The target, an MmcQ/YjbR family DNA-binding protein from Alphaproteobacteria: MTRSEFDAWCAVLPAATHVIQWGGASVWKVGGKIFAICSSWDAGAGERISFKCSDLSYALLVQQDGFAPAPYLARAKWVQMQTSDALGDDDLRSYLAAAHNLVAATLPKRLRAQLRLDAGA

The starting design, an 88-residue minibinder: SLPAALKEGVRKVIIKAWIRITHFGENAMAALKRALLANKGDKKKQAALIKEHGAKFKAFVEATVAQALKDIPKKLAQVRADYKKNNQ

Predicted structure:
Amino acid sequence: MTRSEFDAWCAVLPAATHVIQWGGASVWKVGGKIFAICSSWDAGAGERISFKCSDLSYALLVQQDGFAPAPYLARAKWVQMQTSDALGDDDLRSYLAAAHNLVAATLPKRLRAQLRLDAGA
Amino acid sequence: SLPAALKEGVRKVIIKAWIRITHFGENAMAALKRALLANKGDKKKQAALIKEHGAKFKAFVEATVAQALKDIPKKLAQVRADYKKNNQ
Repeated sequence: MTRSEFDAWCAVLPAATHVIQWGGASVWKVGGKIFAICSSWDAGAGERISFKCSDLSYALLVQQDGFAPAPYLARAKWVQMQTSDALGDDDLRSYLAAAHNLVAATLPKRLRAQLRLDAGA
Repeated sequence: SLPAALKEGVRKVIIKAWIRITHFGENAMAALKRALLANKGDKKKQAALIKEHGAKFKAFVEATVAQALKDIPKKLAQVRADYKKNNQ
């Protein structure tokens, strides 16, 4: 998945907002909290996608080839894809949607209702 | 060694399947929880929802295991080919 495809997918997630931070990183938020990042840190010419995981998915994914704990975010259970083929695009879309849900669940109930994050059950 | 490389190859296929099942299961549980809350007080509907989500999860597990069983011989062939290449 390219940076452009990553941005296109994150943009369709409910109440997702976008900022450029940290010298050009594509940063996606829900309710002011980050759920996914695409950046060319440590990758040289390549861009790497990082996302929030559940505790269990984090523990399993960091053991797979092509994954590492996300820099500065390991304690928060984030992974970074080290290669673009570490996940197929459909799997990555599913993980990005899950990251969005995980972060949205930490928001106050009033904010979730305002952003319509509890709709579509 | 080749036996160690073959074991690691099988382990990686199994862990990949485990990751897929874990991720699907977490998403399915979140969806079931929302559906049960939307039907609070309707025990018949809630029981039907539990059965439906359980059947979908079982089918996903079965499909994922079947794919892993197909992937194992392919992985072993790749590991053997890589070992031969790296030891010539």

The site on the target comprised two helical stretches, L56 to Q63 and D91 to N101, and loop residues including S54, Q64, D65 and D118. The binder lay against it with its first helix. At the start, binder W18, I19 and T22 gathered around target L60, while binder H23 met target S94 and Y95. Binder K12 and R20 formed salt bridges with target D65 and D91, respectively, and binder E26 hydrogen-bonded to target S54 and S57.

All structures and effects on binding described here were computed, not measured in a laboratory. Each step made substitutions in the best binder so far, called the reference.

## Step 1: E26K+R34A

With E26K+R34A, predicted binding became far worse, and the starting design remained the reference. The variant could not be placed on the target reliably. Lysine reversed the charge of a glutamate that had accepted hydrogen bonds from target S54 and S57, whereas binder R34 had only grazed target A121. That makes E26K the likelier cause, although the substitutions were not separated.

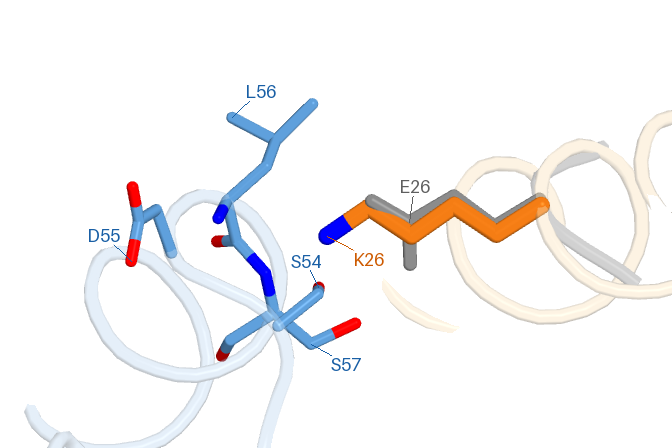
E26K laid onto the earlier design's pose, with the old side chain gray, the new one orange and target S54, D55, L56 and S57 blue. Here and below, any dashes link polar atoms that lie close in one sampled model; some don't hold up in repeat predictions, and the text doesn't count them.

## Step 2: K16Y

The sequence containing K16Y was predicted to bind more loosely and was set aside. Binder K16 had made only glancing contact with target Q64, and the variant yielded no dependable model of the complex, so the contacts did not explain the loss.

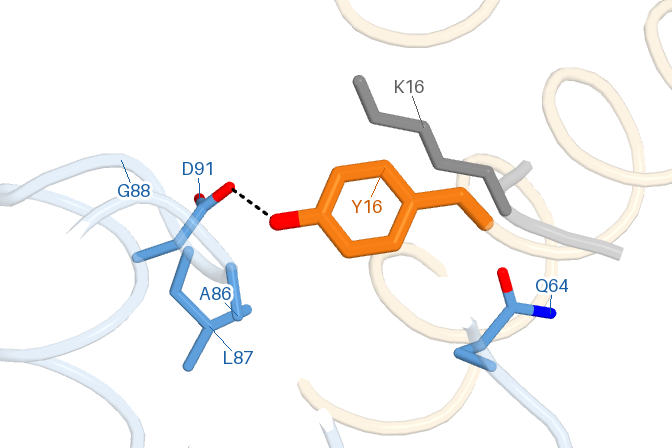
K16Y, shown with target Q64, L87 and D91.

## Step 3: H23V

Relative to the reference, H23V greatly strengthened the predicted association and was carried forward. Valine gave up histidine's hydrogen bond to target S94 but still rested against S94 and Y95. Nearby, binder I19 gained packing and a backbone hydrogen bond with target Y95, and binder N27 bonded to the backbone of target S94. The smaller, nonpolar side chain probably let the helix settle closer, more than repaying the lost bond.

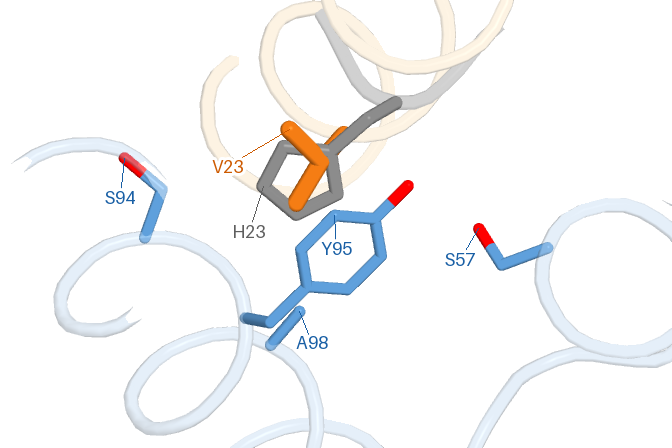
H23V, shown with target S57, S94, Y95 and A98.

## Step 4: K12R+W18L

When it came to K12R+W18L, modelled binding improved, and both substitutions entered the reference. Arginine kept the salt bridge to target D65, and leucine lay against target L60 as tryptophan had. Arginine may pair better with the carboxylate, or leucine may fit more easily, but the partners were unchanged and neither substitution could be credited alone.

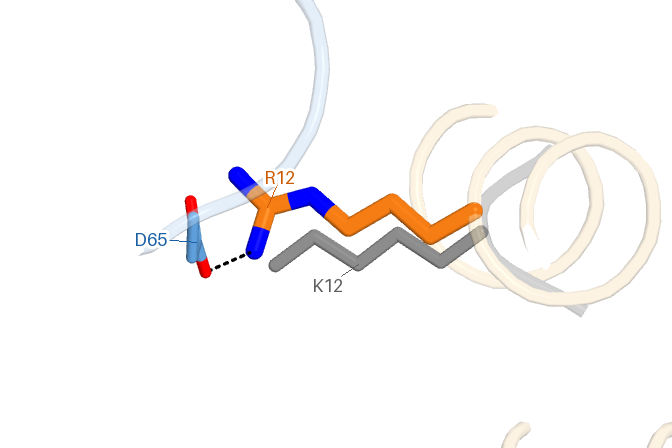
K12R, shown with target D65.

## Step 5: R34W

The sequence containing R34W was expected to bind less tightly and was not kept. In the reference, binder R34 now hydrogen-bonded to target N101 and leaned on D118. Tryptophan retained only the D118 contact. A rigid, uncharged ring probably suited this acidic loop less well than a flexible, positive side chain.

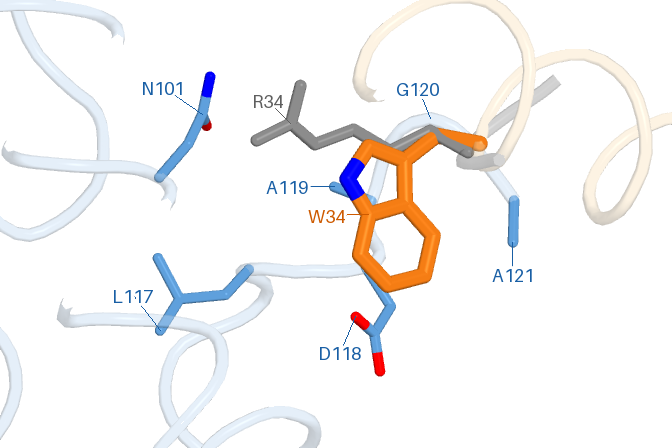
R34W, shown with target N101 and L117 through A121.

## Step 6: R20E+L37I

Compared with the reference, R20E+L37I weakened the computed association and was dropped. The salt bridge from binder R20 to target D91 gave way to two negative charges close together, while isoleucine at binder position 37 kept little of leucine's contact with target D118. Repulsion was a plausible cause, though the lost packing may have contributed.

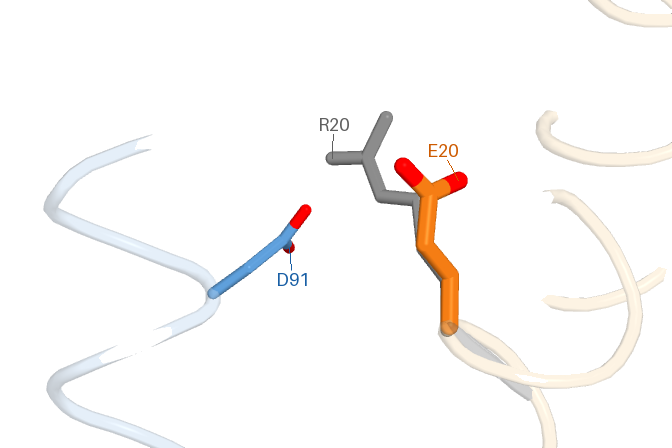
R20E, shown with target D91.

## Step 7: I15L

With I15L, predicted binding got better, and this variant became the reference. Leucine preserved isoleucine's contacts with target Q63 and Q64 and also reached L60. Farther along the helix, binder R34 gained contact with target A119. Leucine branches farther from the backbone than isoleucine does, which apparently brought the same nonpolar bulk within reach of the hydrophobic patch.

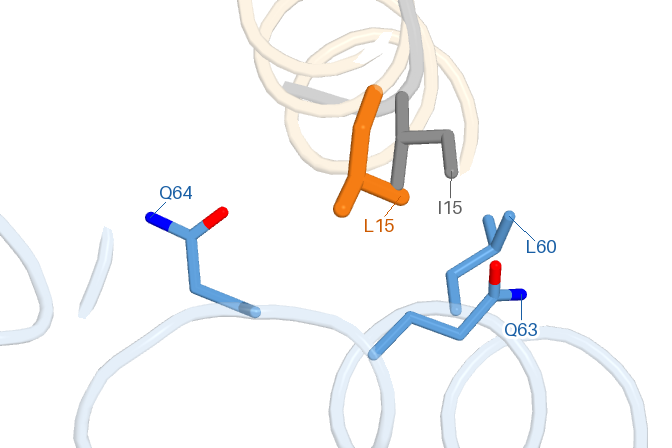
I15L, shown with target L60, Q63 and Q64.

## Step 8: E26H

The sequence containing E26H bound more loosely in the prediction and was discarded. Histidine abandoned target S54 and S57, instead bonding to the backbone of target A98 and lying against A98 and L102. Binder R34 also lost target A119. The new contacts seemed a poor exchange for a carboxylate paired with serine hydroxyls.

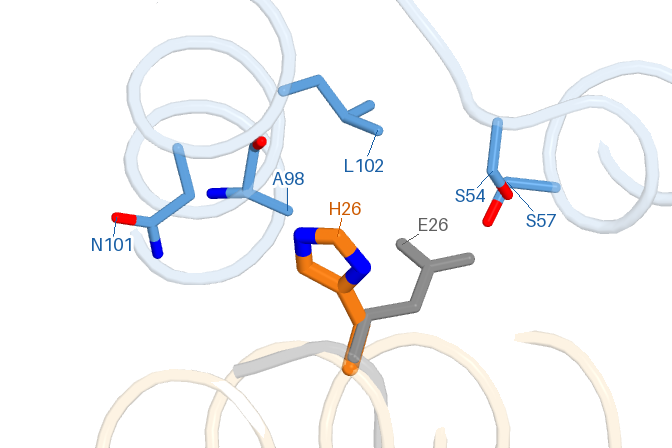
E26H, shown with target S54, S57, A98 and L102.

## Step 9: L15Q

Relative to the reference, L15Q weakened the modelled association, so leucine stayed. Glutamine hydrogen-bonded to target Q63 and Q64 but no longer reached L60. Binder N27 gained a bond to target N101, while binder T22 lost contact with target S57. The added hydrogen bonds apparently could not replace nonpolar packing, perhaps because polar groups must give up water to form them.

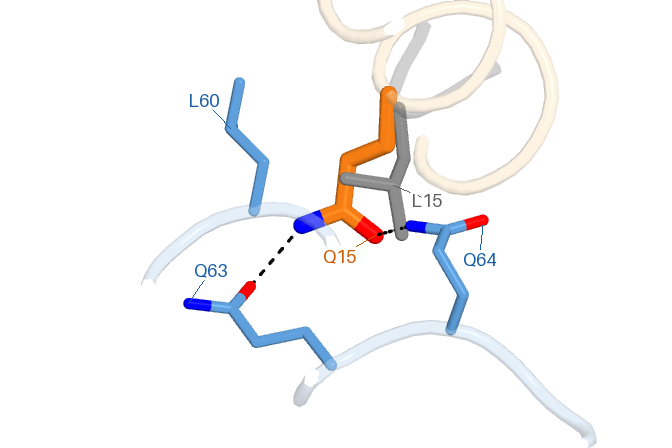
L15Q, shown with target L60, Q63 and Q64.

## Step 10: R12P+I19V

For R12P+I19V, computed binding got worse, and the reference stood. Proline removed the salt bridge to target D65, and binder L15 slipped off target L60. Valine kept all of isoleucine's partners: target L60, L61, Q64 and Y95. Since proline also tends to disrupt helices, it was the stronger suspect, but a cost from the shorter valine could not be excluded.

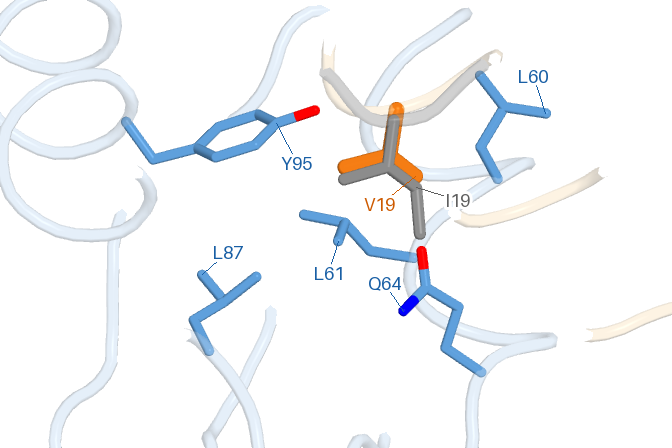
I19V, shown with target L60, L61, Q64 and Y95.

## Step 11: A38G

The sequence containing A38G was predicted to bind about as tightly as the reference, which was retained. Binder A38 had merely brushed target G120, and glycine made no lasting contact. This methyl group at the edge of the interface seemed to contribute little.

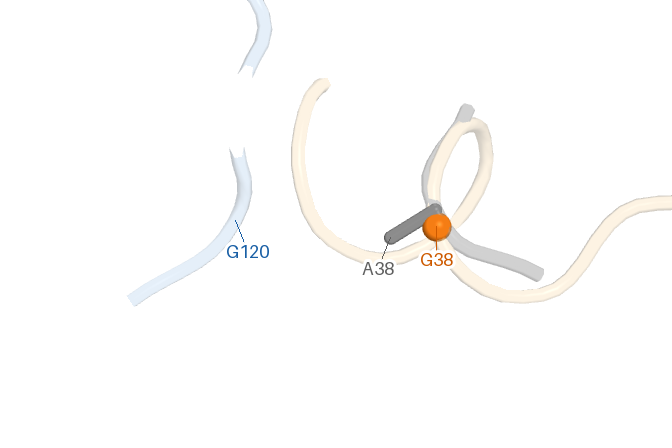
A38G, shown with target G120.

## Step 12: R20Y

Against the reference, R20Y sharply weakened the predicted association and was rejected. Binder R20 had both lain against target D91 and paired with its charge. Tyrosine cannot form that salt bridge, and its ring may have been hard to accommodate. The variant's placement was too uncertain to reveal any new contacts.

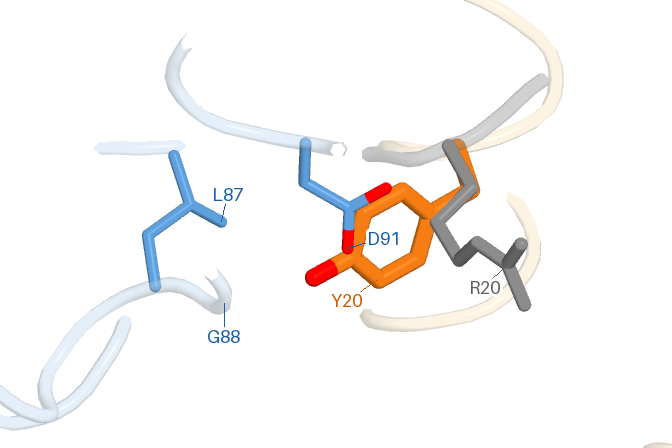
R20Y laid onto the earlier design's pose, shown with target L87, G88 and D91.

## Step 13: V23W

When it came to V23W, modelled binding became far worse, so valine stayed. Tryptophan still contacted target S94 and Y95, adding a hydrogen bond to D91 and a backbone bond with Y95, and binder N27 bonded to target N101. However, binder I19, E26 and R34 lost their contacts with target L60, S57 and A119, respectively. The large ring probably wedged the helix out of position, making local gains at the expense of the wider interface.

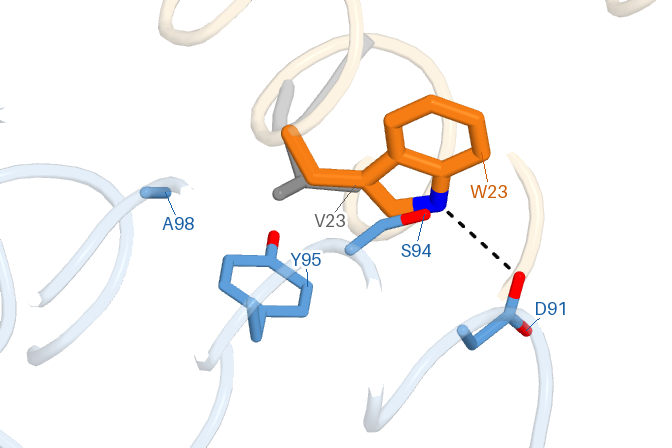
V23W, shown with target D91, S94, Y95 and A98.

## Step 14: V23Y+A38T

The sequence containing V23Y+A38T was computed to bind more loosely and was not adopted. Tyrosine brought much the same new bonds as tryptophan, and again binder I19 lost target L60 and binder R34 lost target A119. Threonine only skimmed target D118 and A119. The repeated pattern suggested excess bulk at binder position 23, although tyrosine was not tested alone.

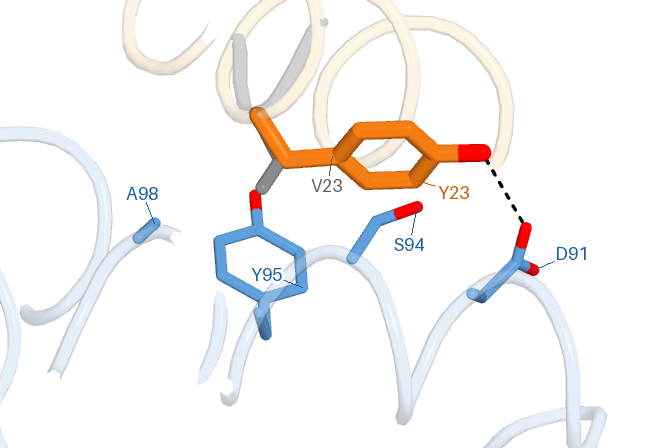
V23Y, shown with target D91, S94, Y95 and A98.

## Step 15: R34K+H53Y

Relative to the reference, R34K+H53Y left the predicted association about the same and was not carried forward. Lysine stayed against target D118 but lost the N101 hydrogen bond and the A119 contact. Binder position 53, on the second helix, had no persistent target contact with either residue. Unless the substitutions offset each other, a flexible positive side chain seemed sufficient at position 34.

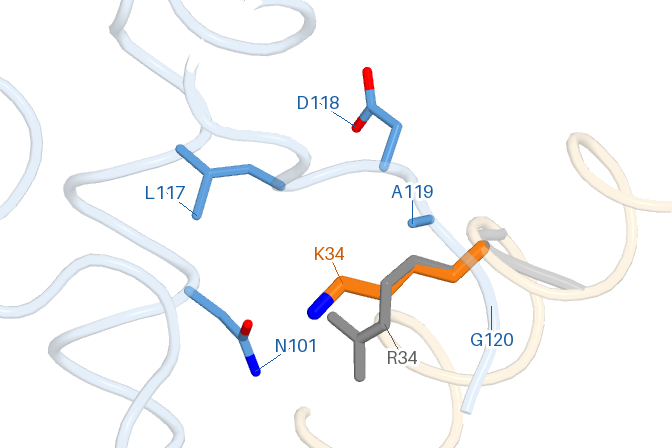
R34K, shown with target N101, D118 and A119.

## Step 16: L15K

With L15K, expected binding got worse, and leucine was kept. Lysine hydrogen-bonded to target Q63 and touched Q64 but lost L60, while binder N27 gained a bond to target N101. As with glutamine, a polar tip appeared to be a poor substitute for hydrophobic contact.

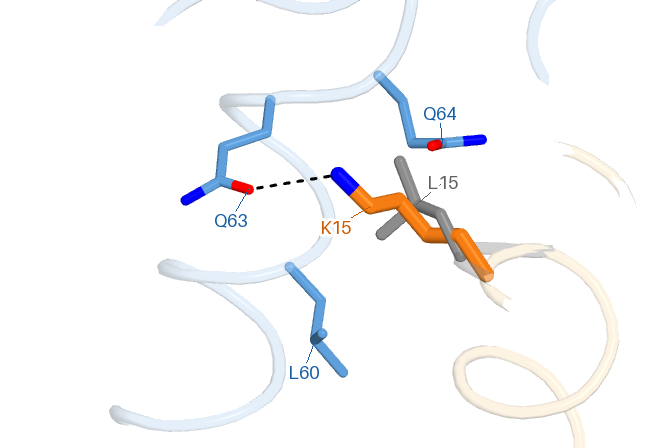
L15K, shown with target L60, Q63 and Q64.

## Step 17: R12T+T22S

The sequence containing R12T+T22S was modelled as binding less tightly, leaving the reference in place. Threonine at binder position 12 lost the salt bridge to target D65. At binder position 22, serine, which lacks threonine's methyl group, traded packing against target L56, S57 and L60 for a hydrogen bond to S57. Either loss, or both, could have been responsible.

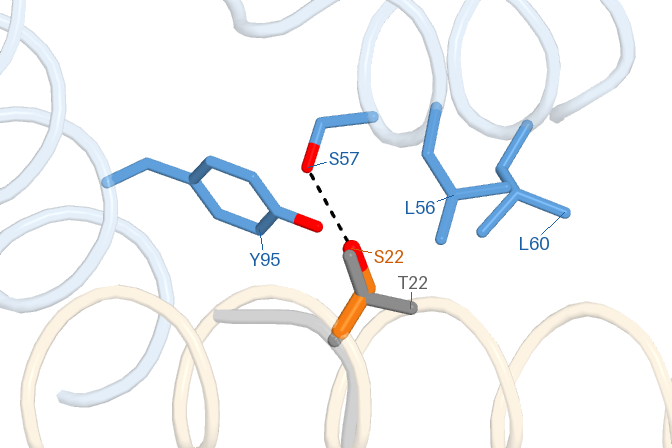
T22S, shown with target L56, S57 and L60.

## The best design and what the predictions favored

The best design came from step 7 and carried K12R+I15L+W18L+H23V. It was predicted to bind far better than the start, with a confidently modelled interface.

Its sequence: SLPAALKEGVRRVILKALIRITVFGENAMAALKRALLANKGDKKKQAALIKEHGAKFKAFVEATVAQALKDIPKKLAQVRADYKKNNQ

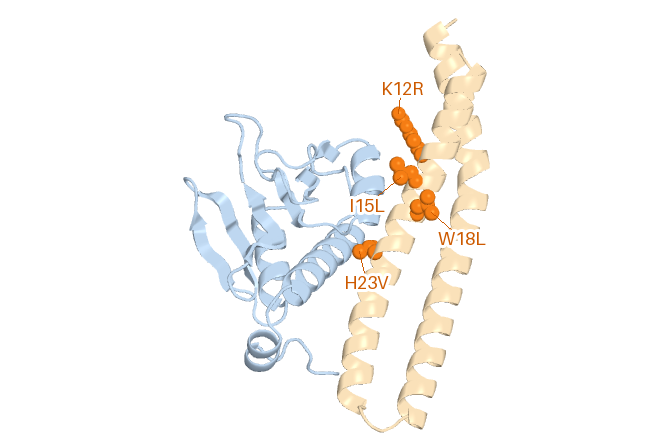
The final complex, with the target pale blue, the binder pale orange and the side chains that differ from the start as orange spheres.

The predictions favored a helix with compact, largely nonpolar side chains at the center of its binding face. Binder L15, L18, I19 and T22 surrounded target L60, and binder V23 sat against target S94 and Y95. Valine at position 23 and leucine at 15 had the clearest support, as each improved predicted binding on its own.

Polar partners flanked this center: binder R20 for target D91, binder E26 for target S54 and S57, and binder R12 for target D65, though position 12 was only ever changed alongside another. Farther along, binder N27, A30 and L37 met target A98, N101 and D118, respectively. Binder position 34 appeared to accept either arginine or lysine, and position 38 tolerated glycine.

The predictions argued against aromatic rings at binder positions 16, 20, 23 and 34, polar side chains at 15 and histidine at 26. Paired substitutions also cast doubt on charge reversals at 20 and 26 and on removing the positive charge at 12. Extra hydrogen bonds did not improve predicted binding when they came at the cost of packing against target L60.